Side-chain changes in an antibody Fv modelled against a UPF0033 domain protein

The target is a UPF0033 domain-containing protein from an unclassified member of Candidatus Rokubacteria, and the sequence used may represent one domain of it.

Target sequence: MPTVAPRKIDCVGLFCPVPILRVRDALRQMGAGQVLEMVSDDPAAPADMASFLARSGHELLATDRDGTVFRFVVRKSR

The binder is an antibody Fv, made of heavy-chain (HC) and light-chain (LC) variable domains.

Starting design: VH: QVQLQQSGTELVMPGASVKMSCKASGYSFKNSIMHWVKQRPGQGLEWIGSIIILVRTISHNEKFKGKATLTVDESSSTAYMQLSSLTSEDSAVYFCSRESITNIKEEYWGQGTSVTVSS VL: DIVLTQSPAILSVSPGERVSFSCRASQNVGRFLHWYQQRTNESPRLIIKYANNLISGIPSRFSGSGSGTDFTLSINSVESEDIADYYCQQDDNTPPTFGGGTKLELK

Predicted complex (target, then binder):
Amino acid sequence: MPTVAPRKIDCVGLFCPVPILRVRDALRQMGAGQVLEMVSDDPAAPADMASFLARSGHELLATDRDGTVFRFVVRKSR
Amino acid sequence: QVQLQQSGTELVMPGASVKMSCKASGYSFKNSIMHWVKQRPGQGLEWIGSIIILVRTISHNEKFKGKATLTVDESSSTAYMQLSSLTSEDSAVYFCSRESITNIKEEYWGQGTSVTVSS
Amino acid sequence: DIVLTQSPAILSVSPGERVSFSCRASQNVGRFLHWYQQRTNESPRLIIKYANNLISGIPSRFSGSGSGTDFTLSINSVESEDIADYYCQQDDNTPPTFGGGTKLELK
């Protein structure tokens, strides 16, 4: 069981493709099983994250929206 | 309706251990981050640690490594915290809280477990 | 650890007044700054998440603002039920930390 706290990324105010690139770069620095949380207000973020995660194989644990803010919780795959 | 019911007041001897519980009802236990927080009288709030249930990721405040051990029992929807090698500095109220990973607007707190370490 | 400095330590107000609570972080925490209310002999209650997202069931007189290092919680018309201690909390970095709190009391 991983013992490292979730990595947190604030992407509010950033536009495609910047939020996805930051998620990719952060995941590259993380170990398998570690958790990342990203928040964004880019309307494209849900679709972009879905496409990125499908191609990269990382797991979307949860997503939610409140007003214009989206939250994504991702686990790095092995 | 979401509830977190914590175990009752503990009066314990120095050097002993205590294990307290936090039983959840009214929501999906697996979609939770369970936090534990310490509050001493006149002092603010200190985060002890948390468990992300779905992926079983445990995080601890370094101050509480070796002091606090966090576990869960998914079949009973119960989180546990064990405090070891108790001293008077461990006398406090201990809260559990549930943060939802699927709903930004949801967080609930238990009523607290008071621990008093006697001499 | 990230230090959160809350000021002032005590706010004394009359019902109906507007009040603001300040929280300053020792480093940039983005929007990962949250506000809690704790009434006497009660558990803390989350009122604002991600700096400005009002939690379900919290009256609309509460609002939050800020990002990075400087954050504000506001009550636009204080009611007697708002008498409590207020804490900011960051979870951008481990360990999550709380501010020292601001006590809201009635004149």

Residues are numbered sequentially along each chain, and those without an HC or LC prefix belong to the target. All structures and outcomes here are computed predictions, and none comes from experiment.

The site spans several strands and their adjoining loops. It offers charged side chains, including Lys8, Asp10, Glu37, Asp66 and Arg71, alongside nonpolar ones such as Val35, Val39 and Leu61. In the starting model, CDR-H3 follows the stretch from Ala62 to Arg71, CDR-H2 lies by Val35 and Leu61, and the LC covers Lys8 to Val12 and reaches across to Asp66. Each round compares a variant with the incumbent, the best design up to that point.

Round 1. HC S100Q with LC T94S is likely a setback for predicted binding. In the incumbent, HC Ser100 of CDR-H3 hydrogen-bonds through its backbone to Arg71, and LC Thr94 of CDR-L3 rests against Ala5. The variant cannot be placed reliably on the target, so its contacts are unknown. A longer glutamine might disturb the loop, and serine lacks threonine's methyl group, but the effects cannot be separated.

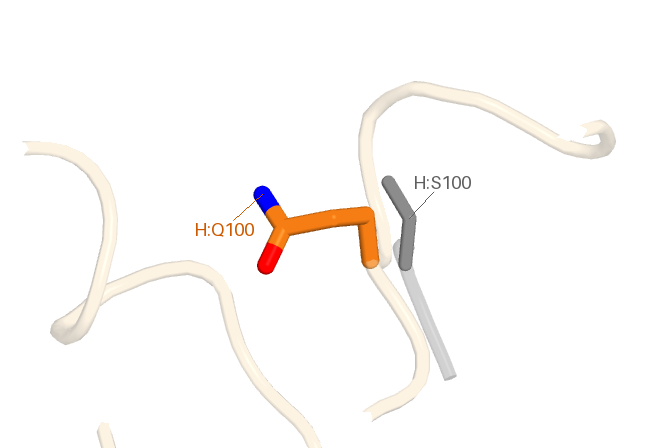
HC S100Q, with no target residue near enough to draw; close-ups show the old side chain in gray, the new one in orange and target residues in blue. Throughout, dashed lines are the polar contacts of just the one model drawn; only those that persist from model to model count as bonds in the text.

Round 2. The variant carrying HC N103T and LC Y50K may well bind less tightly than the incumbent, according to the model. HC Asn103 only grazes Asp64 and Arg71, whereas LC Tyr50 of CDR-L2 hydrogen-bonds to Glu37 and Arg71 and lies against Val39. No dependable complex emerges. Lysine removes the ring and could put a positive charge near Arg71, making it the more plausible, though unproven, cause.

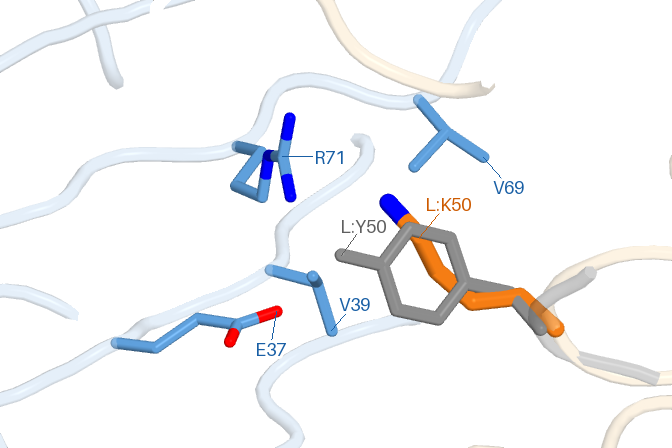
LC Y50K, with the variant laid onto the earlier design's pose, beside Glu37, Val39, Val69 and Arg71.

Round 3. With HC R56S and LC G30E, predicted binding goes down. HC Arg56 of CDR-H2 has no consistent partner, and LC Gly30 of CDR-L1 just brushes Asp10. The variant's position on the target is uncertain. Glutamate could be repelled by Asp10, but such sparse contacts establish no explanation.

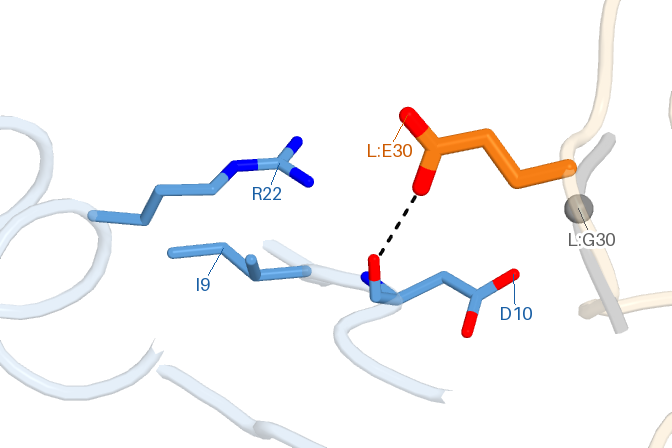
LC G30E near Ile9, Asp10 and Arg22.

Round 4. In predicted binding, the LC R31L variant is impaired. LC Arg31 of CDR-L1 lies against Asp10 and Val12 and hydrogen-bonds to Asp10 through its backbone. With leucine, the model finds no trustworthy arrangement. This lone change shows that the position matters, perhaps because a long, positive side chain suits the acidic Asp10 better than a branched hydrocarbon does.

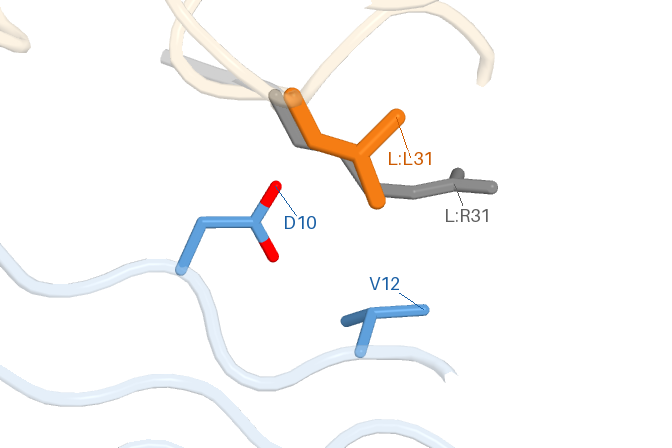
LC R31L beside Asp10 and Val12.

Round 5. When HC I104F is modelled, the complex is stabilized. Like isoleucine, phenylalanine at this CDR-H3 position keeps a backbone hydrogen bond to Asp64 and contacts Asp64, Arg65, Asp66 and Arg71, but it also reaches Val69. The broader ring probably covers this surface more fully, and the gain comes even though LC Tyr50 loses its hold on Arg71. The change is carried forward.

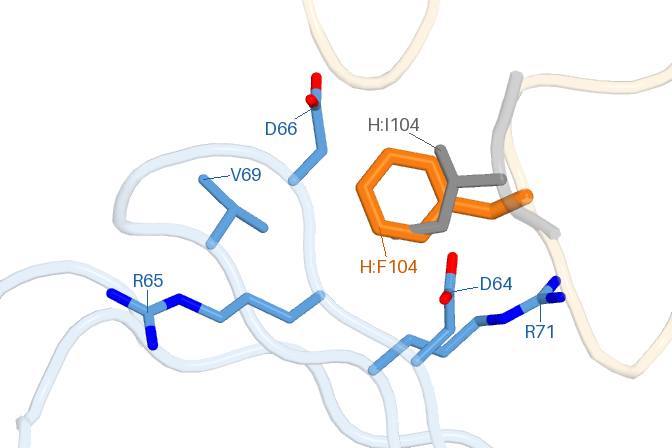
HC I104F among Asp64, Arg65, Asp66, Val69 and Arg71.

Round 6. The binder is altered by LC N53R, and its predicted grip tightens greatly. In the incumbent, LC Asn53 of CDR-L2 only skims Asp66 and Val69. Arginine forms a salt bridge with Asp66, hydrogen-bonds to that residue's backbone and lies against Val69, which HC Phe104 gives up. Its reach and positive charge appear well matched to this acidic loop, and the variant becomes the incumbent.

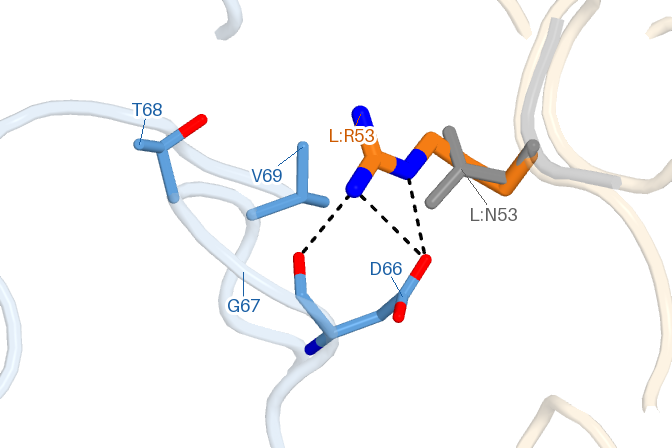
LC N53R beside Asp66, Gly67, Thr68 and Val69.

Round 7. HC E99D with LC D92Q is likely a wash for predicted binding. HC Glu99 of CDR-H3 forms a salt bridge with Arg71 but also sits near the like-charged Glu37, and the shorter aspartate loses both interactions. In CDR-L3, LC Gln92 replaces a faint contact with a hydrogen bond to the Lys8 backbone, while HC Asn103 gains a backbone hydrogen bond to Asp64. Gains and losses may cancel, and the incumbent stays.

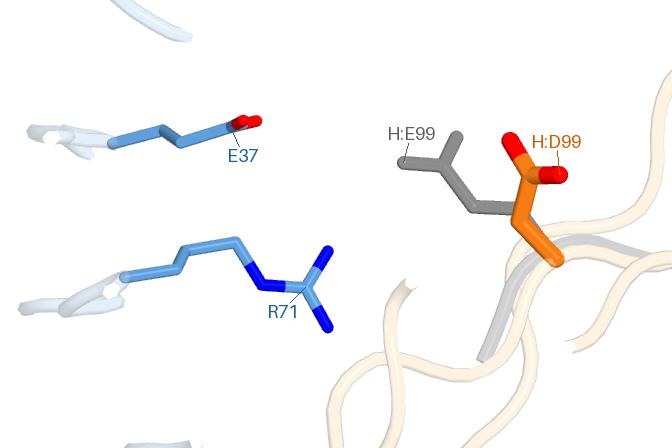
HC E99D near Glu37 and Arg71.

Round 8. The variant with HC S59Q and LC D92E is expected to bind about as tightly as the incumbent. HC Gln59 in CDR-H2 extends serine's contact with Ala5 to include Pro6, while LC Glu92 remains as marginal to Lys8 as aspartate is. The small added contact brings no evident benefit, and neither change is kept.

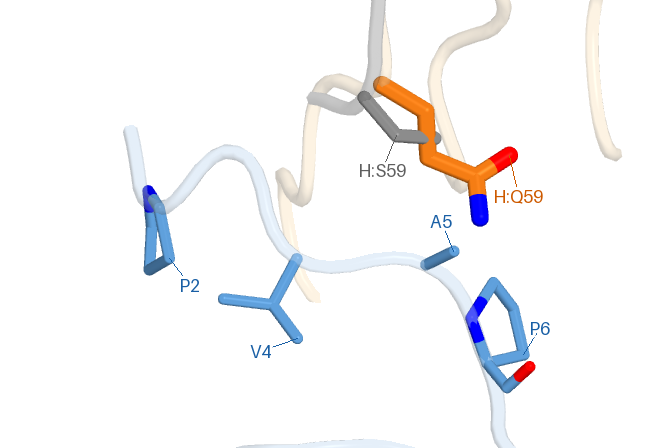
HC S59Q alongside Pro2, Val4, Ala5 and Pro6.

Round 9. With HC T57S and LC D92Y, predicted binding goes up. HC position 57 in CDR-H2 remains peripheral, exchanging light contact with Val4 and Gly33 for light contact with Pro2 and Val4. LC Tyr92 settles against Lys8, which aspartate scarcely reaches. An aromatic ring can cover the hydrocarbon part of a lysine, which offers a plausible reason, although the tyrosine is not tested alone. Both changes are carried forward.

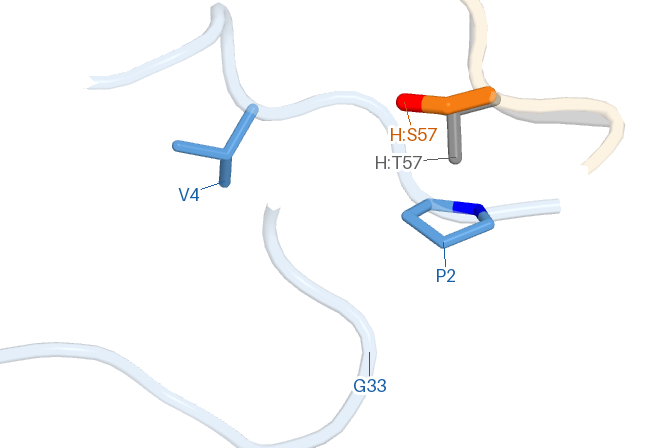
HC T57S near Pro2, Val4 and Gly33.

Round 10. Predicted binding of the variant with LC R31G and LC R53T is severely impaired. The changes remove the arginine lying on Asp10 and Val12 together with the one paired with Asp66, and no credible binding geometry remains. The large loss agrees with rounds 4 and 6 but cannot be divided between the two positions.

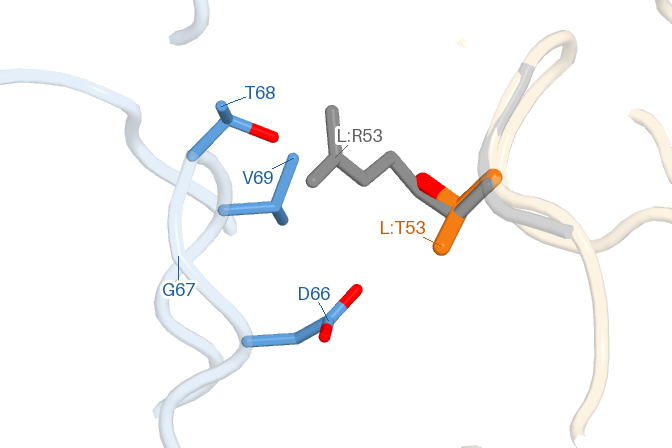
LC R53T beside Asp66, Gly67, Thr68 and Val69.

Round 11. When HC E99Q and LC R53N are modelled together, the complex is strongly destabilized. HC Gln99 loses glutamate's salt bridge to Arg71, and LC Asn53 returns to a glancing contact with Asp66 and Val69. Like-charge pairings of HC position 99 with Glu37 and of LC Lys49 with Arg71 also disappear, evidently without making up the loss. Because it reverses round 6, the LC change probably accounts for much of the decline.

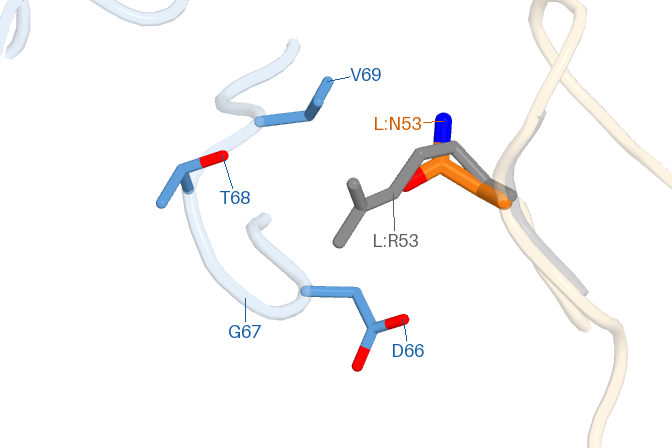
LC R53N beside Asp66, Gly67, Thr68 and Val69.

Round 12. The binder is altered by HC L54I and LC R53T, and its predicted grip loosens. In CDR-H2, HC Ile54 retains only a trace of leucine's contact with Leu61. LC Thr53 touches Asp66 but supplies neither the salt bridge nor the hydrogen bond, and Val69 passes back to HC Phe104. The result again suggests that proximity to Asp66 is a poor substitute for charge pairing, though the HC change may contribute.

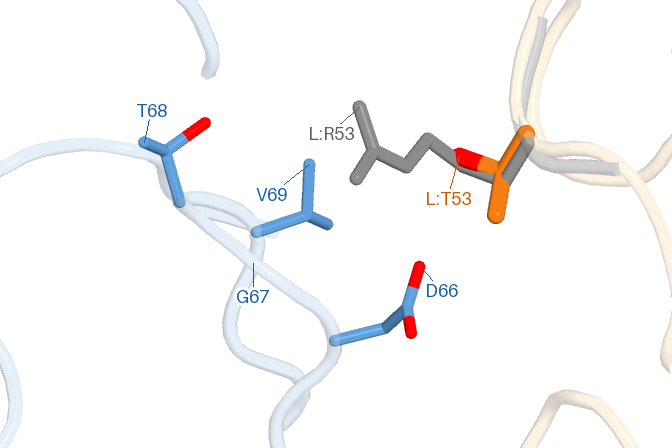
LC R53T with Asp66, Gly67, Thr68 and Val69.

Round 13. LC G30K with LC R31A is likely a major setback for predicted binding. LC Lys30 now rests against Asp10, and LC Ala31 preserves the backbone hydrogen bond to it, but arginine's side-chain contacts with Asp10 and Val12 vanish. A positive charge next door apparently cannot replace LC Arg31, and the lysine may carry a cost of its own.

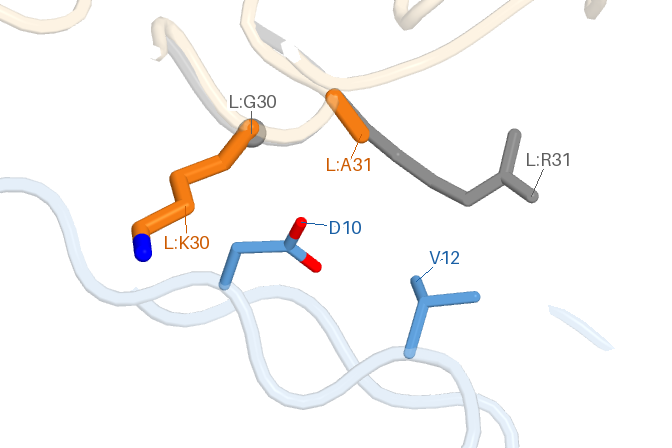
LC R31A and LC G30K beside Asp10 and Val12.

Round 14. Taken alone, HC R56N may well leave predicted binding as tight as the incumbent's. HC Arg56 by now touches Met1, whereas asparagine has no lasting partner. This contact with the tip of the target chain seems dispensable, and the incumbent is retained.

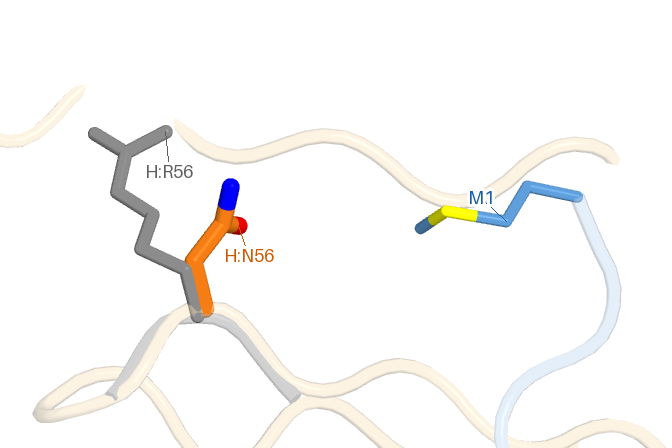
HC R56N near Met1.

Round 15. With HC I52Y and HC L54I, predicted binding rises. HC Tyr52 leaves isoleucine's partner, Val35, for Val4 and Pro6, while HC Ile54 this time holds the contact with Leu61. Around them, HC Ile51 meets Met1, HC Val55 takes up Val35 and HC Ser57 meets Val4, as HC Ser59 and LC Thr94 release Ala5. The target's nonpolar N-terminal segment seems to fit CDR-H2 better, plausibly helped by the tyrosine ring, though neither change is isolated. Both are carried forward.

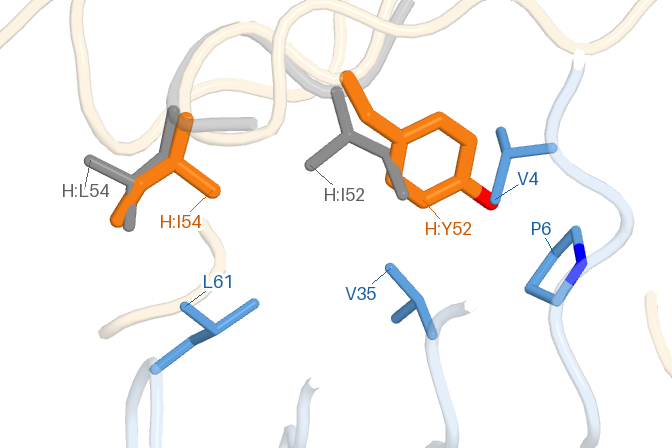
HC I52Y and HC L54I with Val4, Pro6, Val35 and Leu61.

Round 16. In predicted binding, the variant with HC R56E and LC R31N is weakened. LC Asn31 keeps arginine's contacts with Asp10 and Val12 and even adds a hydrogen bond to Asp10. HC Glu56 loses a slight contact with Met1 and Pro2, and CDR-H2 shifts: HC Tyr52, HC Ser57 and HC Ser59 lose interactions with Val4, while HC Tyr52 gains Val35 and HC His60 gains Thr3. Either this shift or the loss of positive charge near Asp10 could be responsible.

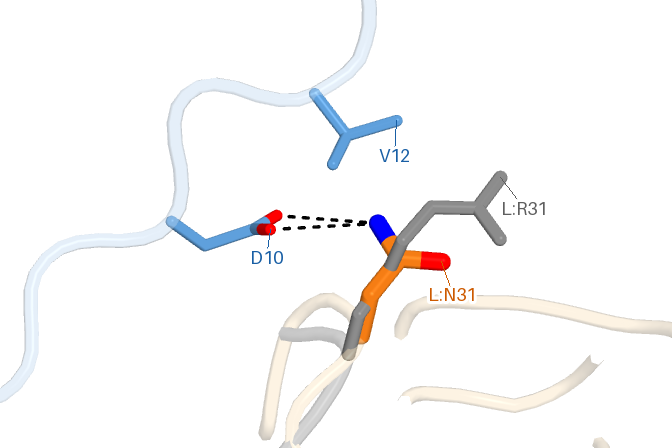
LC R31N beside Asp10 and Val12.

Round 17. When LC D91W is modelled, the stability of the complex is essentially unaffected. Tryptophan in CDR-L3 gives up aspartate's salt bridge to Lys8, keeps the backbone hydrogen bond and gains contact with Pro6, while HC Val55 loses Val35. New nonpolar contact may offset the lost charge pair, and the incumbent stands.

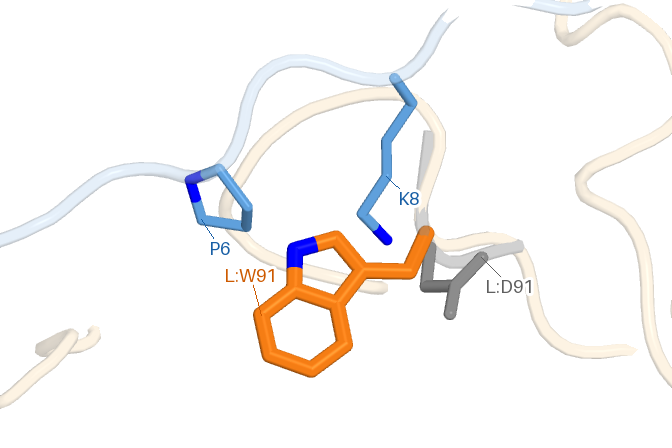
LC D91W beside Pro6 and Lys8.

The best design overall is that of round 15, which carries HC I52Y, L54I, T57S and I104F together with LC N53R and D92Y. It is predicted to bind far better than the starting design, and its interface is modelled with confidence.

Final design: VH: QVQLQQSGTELVMPGASVKMSCKASGYSFKNSIMHWVKQRPGQGLEWIGSIYIIVRSISHNEKFKGKATLTVDESSSTAYMQLSSLTSEDSAVYFCSRESITNFKEEYWGQGTSVTVSS VL: DIVLTQSPAILSVSPGERVSFSCRASQNVGRFLHWYQQRTNESPRLIIKYANRLISGIPSRFSGSGSGTDFTLSINSVESEDIADYYCQQDYNTPPTFGGGTKLELK

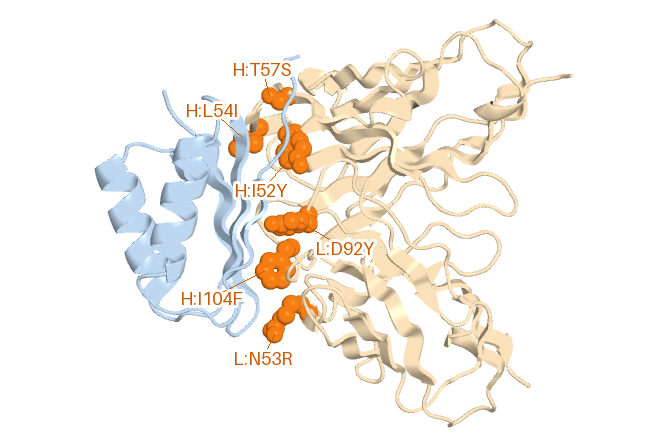
The whole final complex, with the target in pale blue, the binder in pale orange and side chains that differ from the start as orange spheres.

Against this target, the predictions most clearly favor arginine at LC 53, pairing with Asp66, and at LC 31, covering Asp10 and Val12, along with phenylalanine at HC 104 against the segment from Asp64 to Asp66. Each is supported by a single change. Evidence from paired changes also favors tyrosine at LC 92 against Lys8, at HC 52 against Val4 and Pro6, and at LC 50 against Glu37 and Val39, with leucine or isoleucine at HC 54 facing Leu61. The modelled interface further includes LC Phe32 across the strands, HC Lys105 paired with Asp66, and backbone hydrogen bonds from HC Ser100 and HC Ile101 to Arg71 and from HC Ile58 to Pro2 and Val4, though their individual contributions are untested.

The predictions argue against shorter, uncharged replacements for either LC arginine and, less firmly, against lysine at LC 50, charged residues at LC 30 and glutamine at HC 100. They are more tolerant of asparagine at HC 56, and of losing the salt bridge at HC 99 or LC 91 when other contacts form in its place.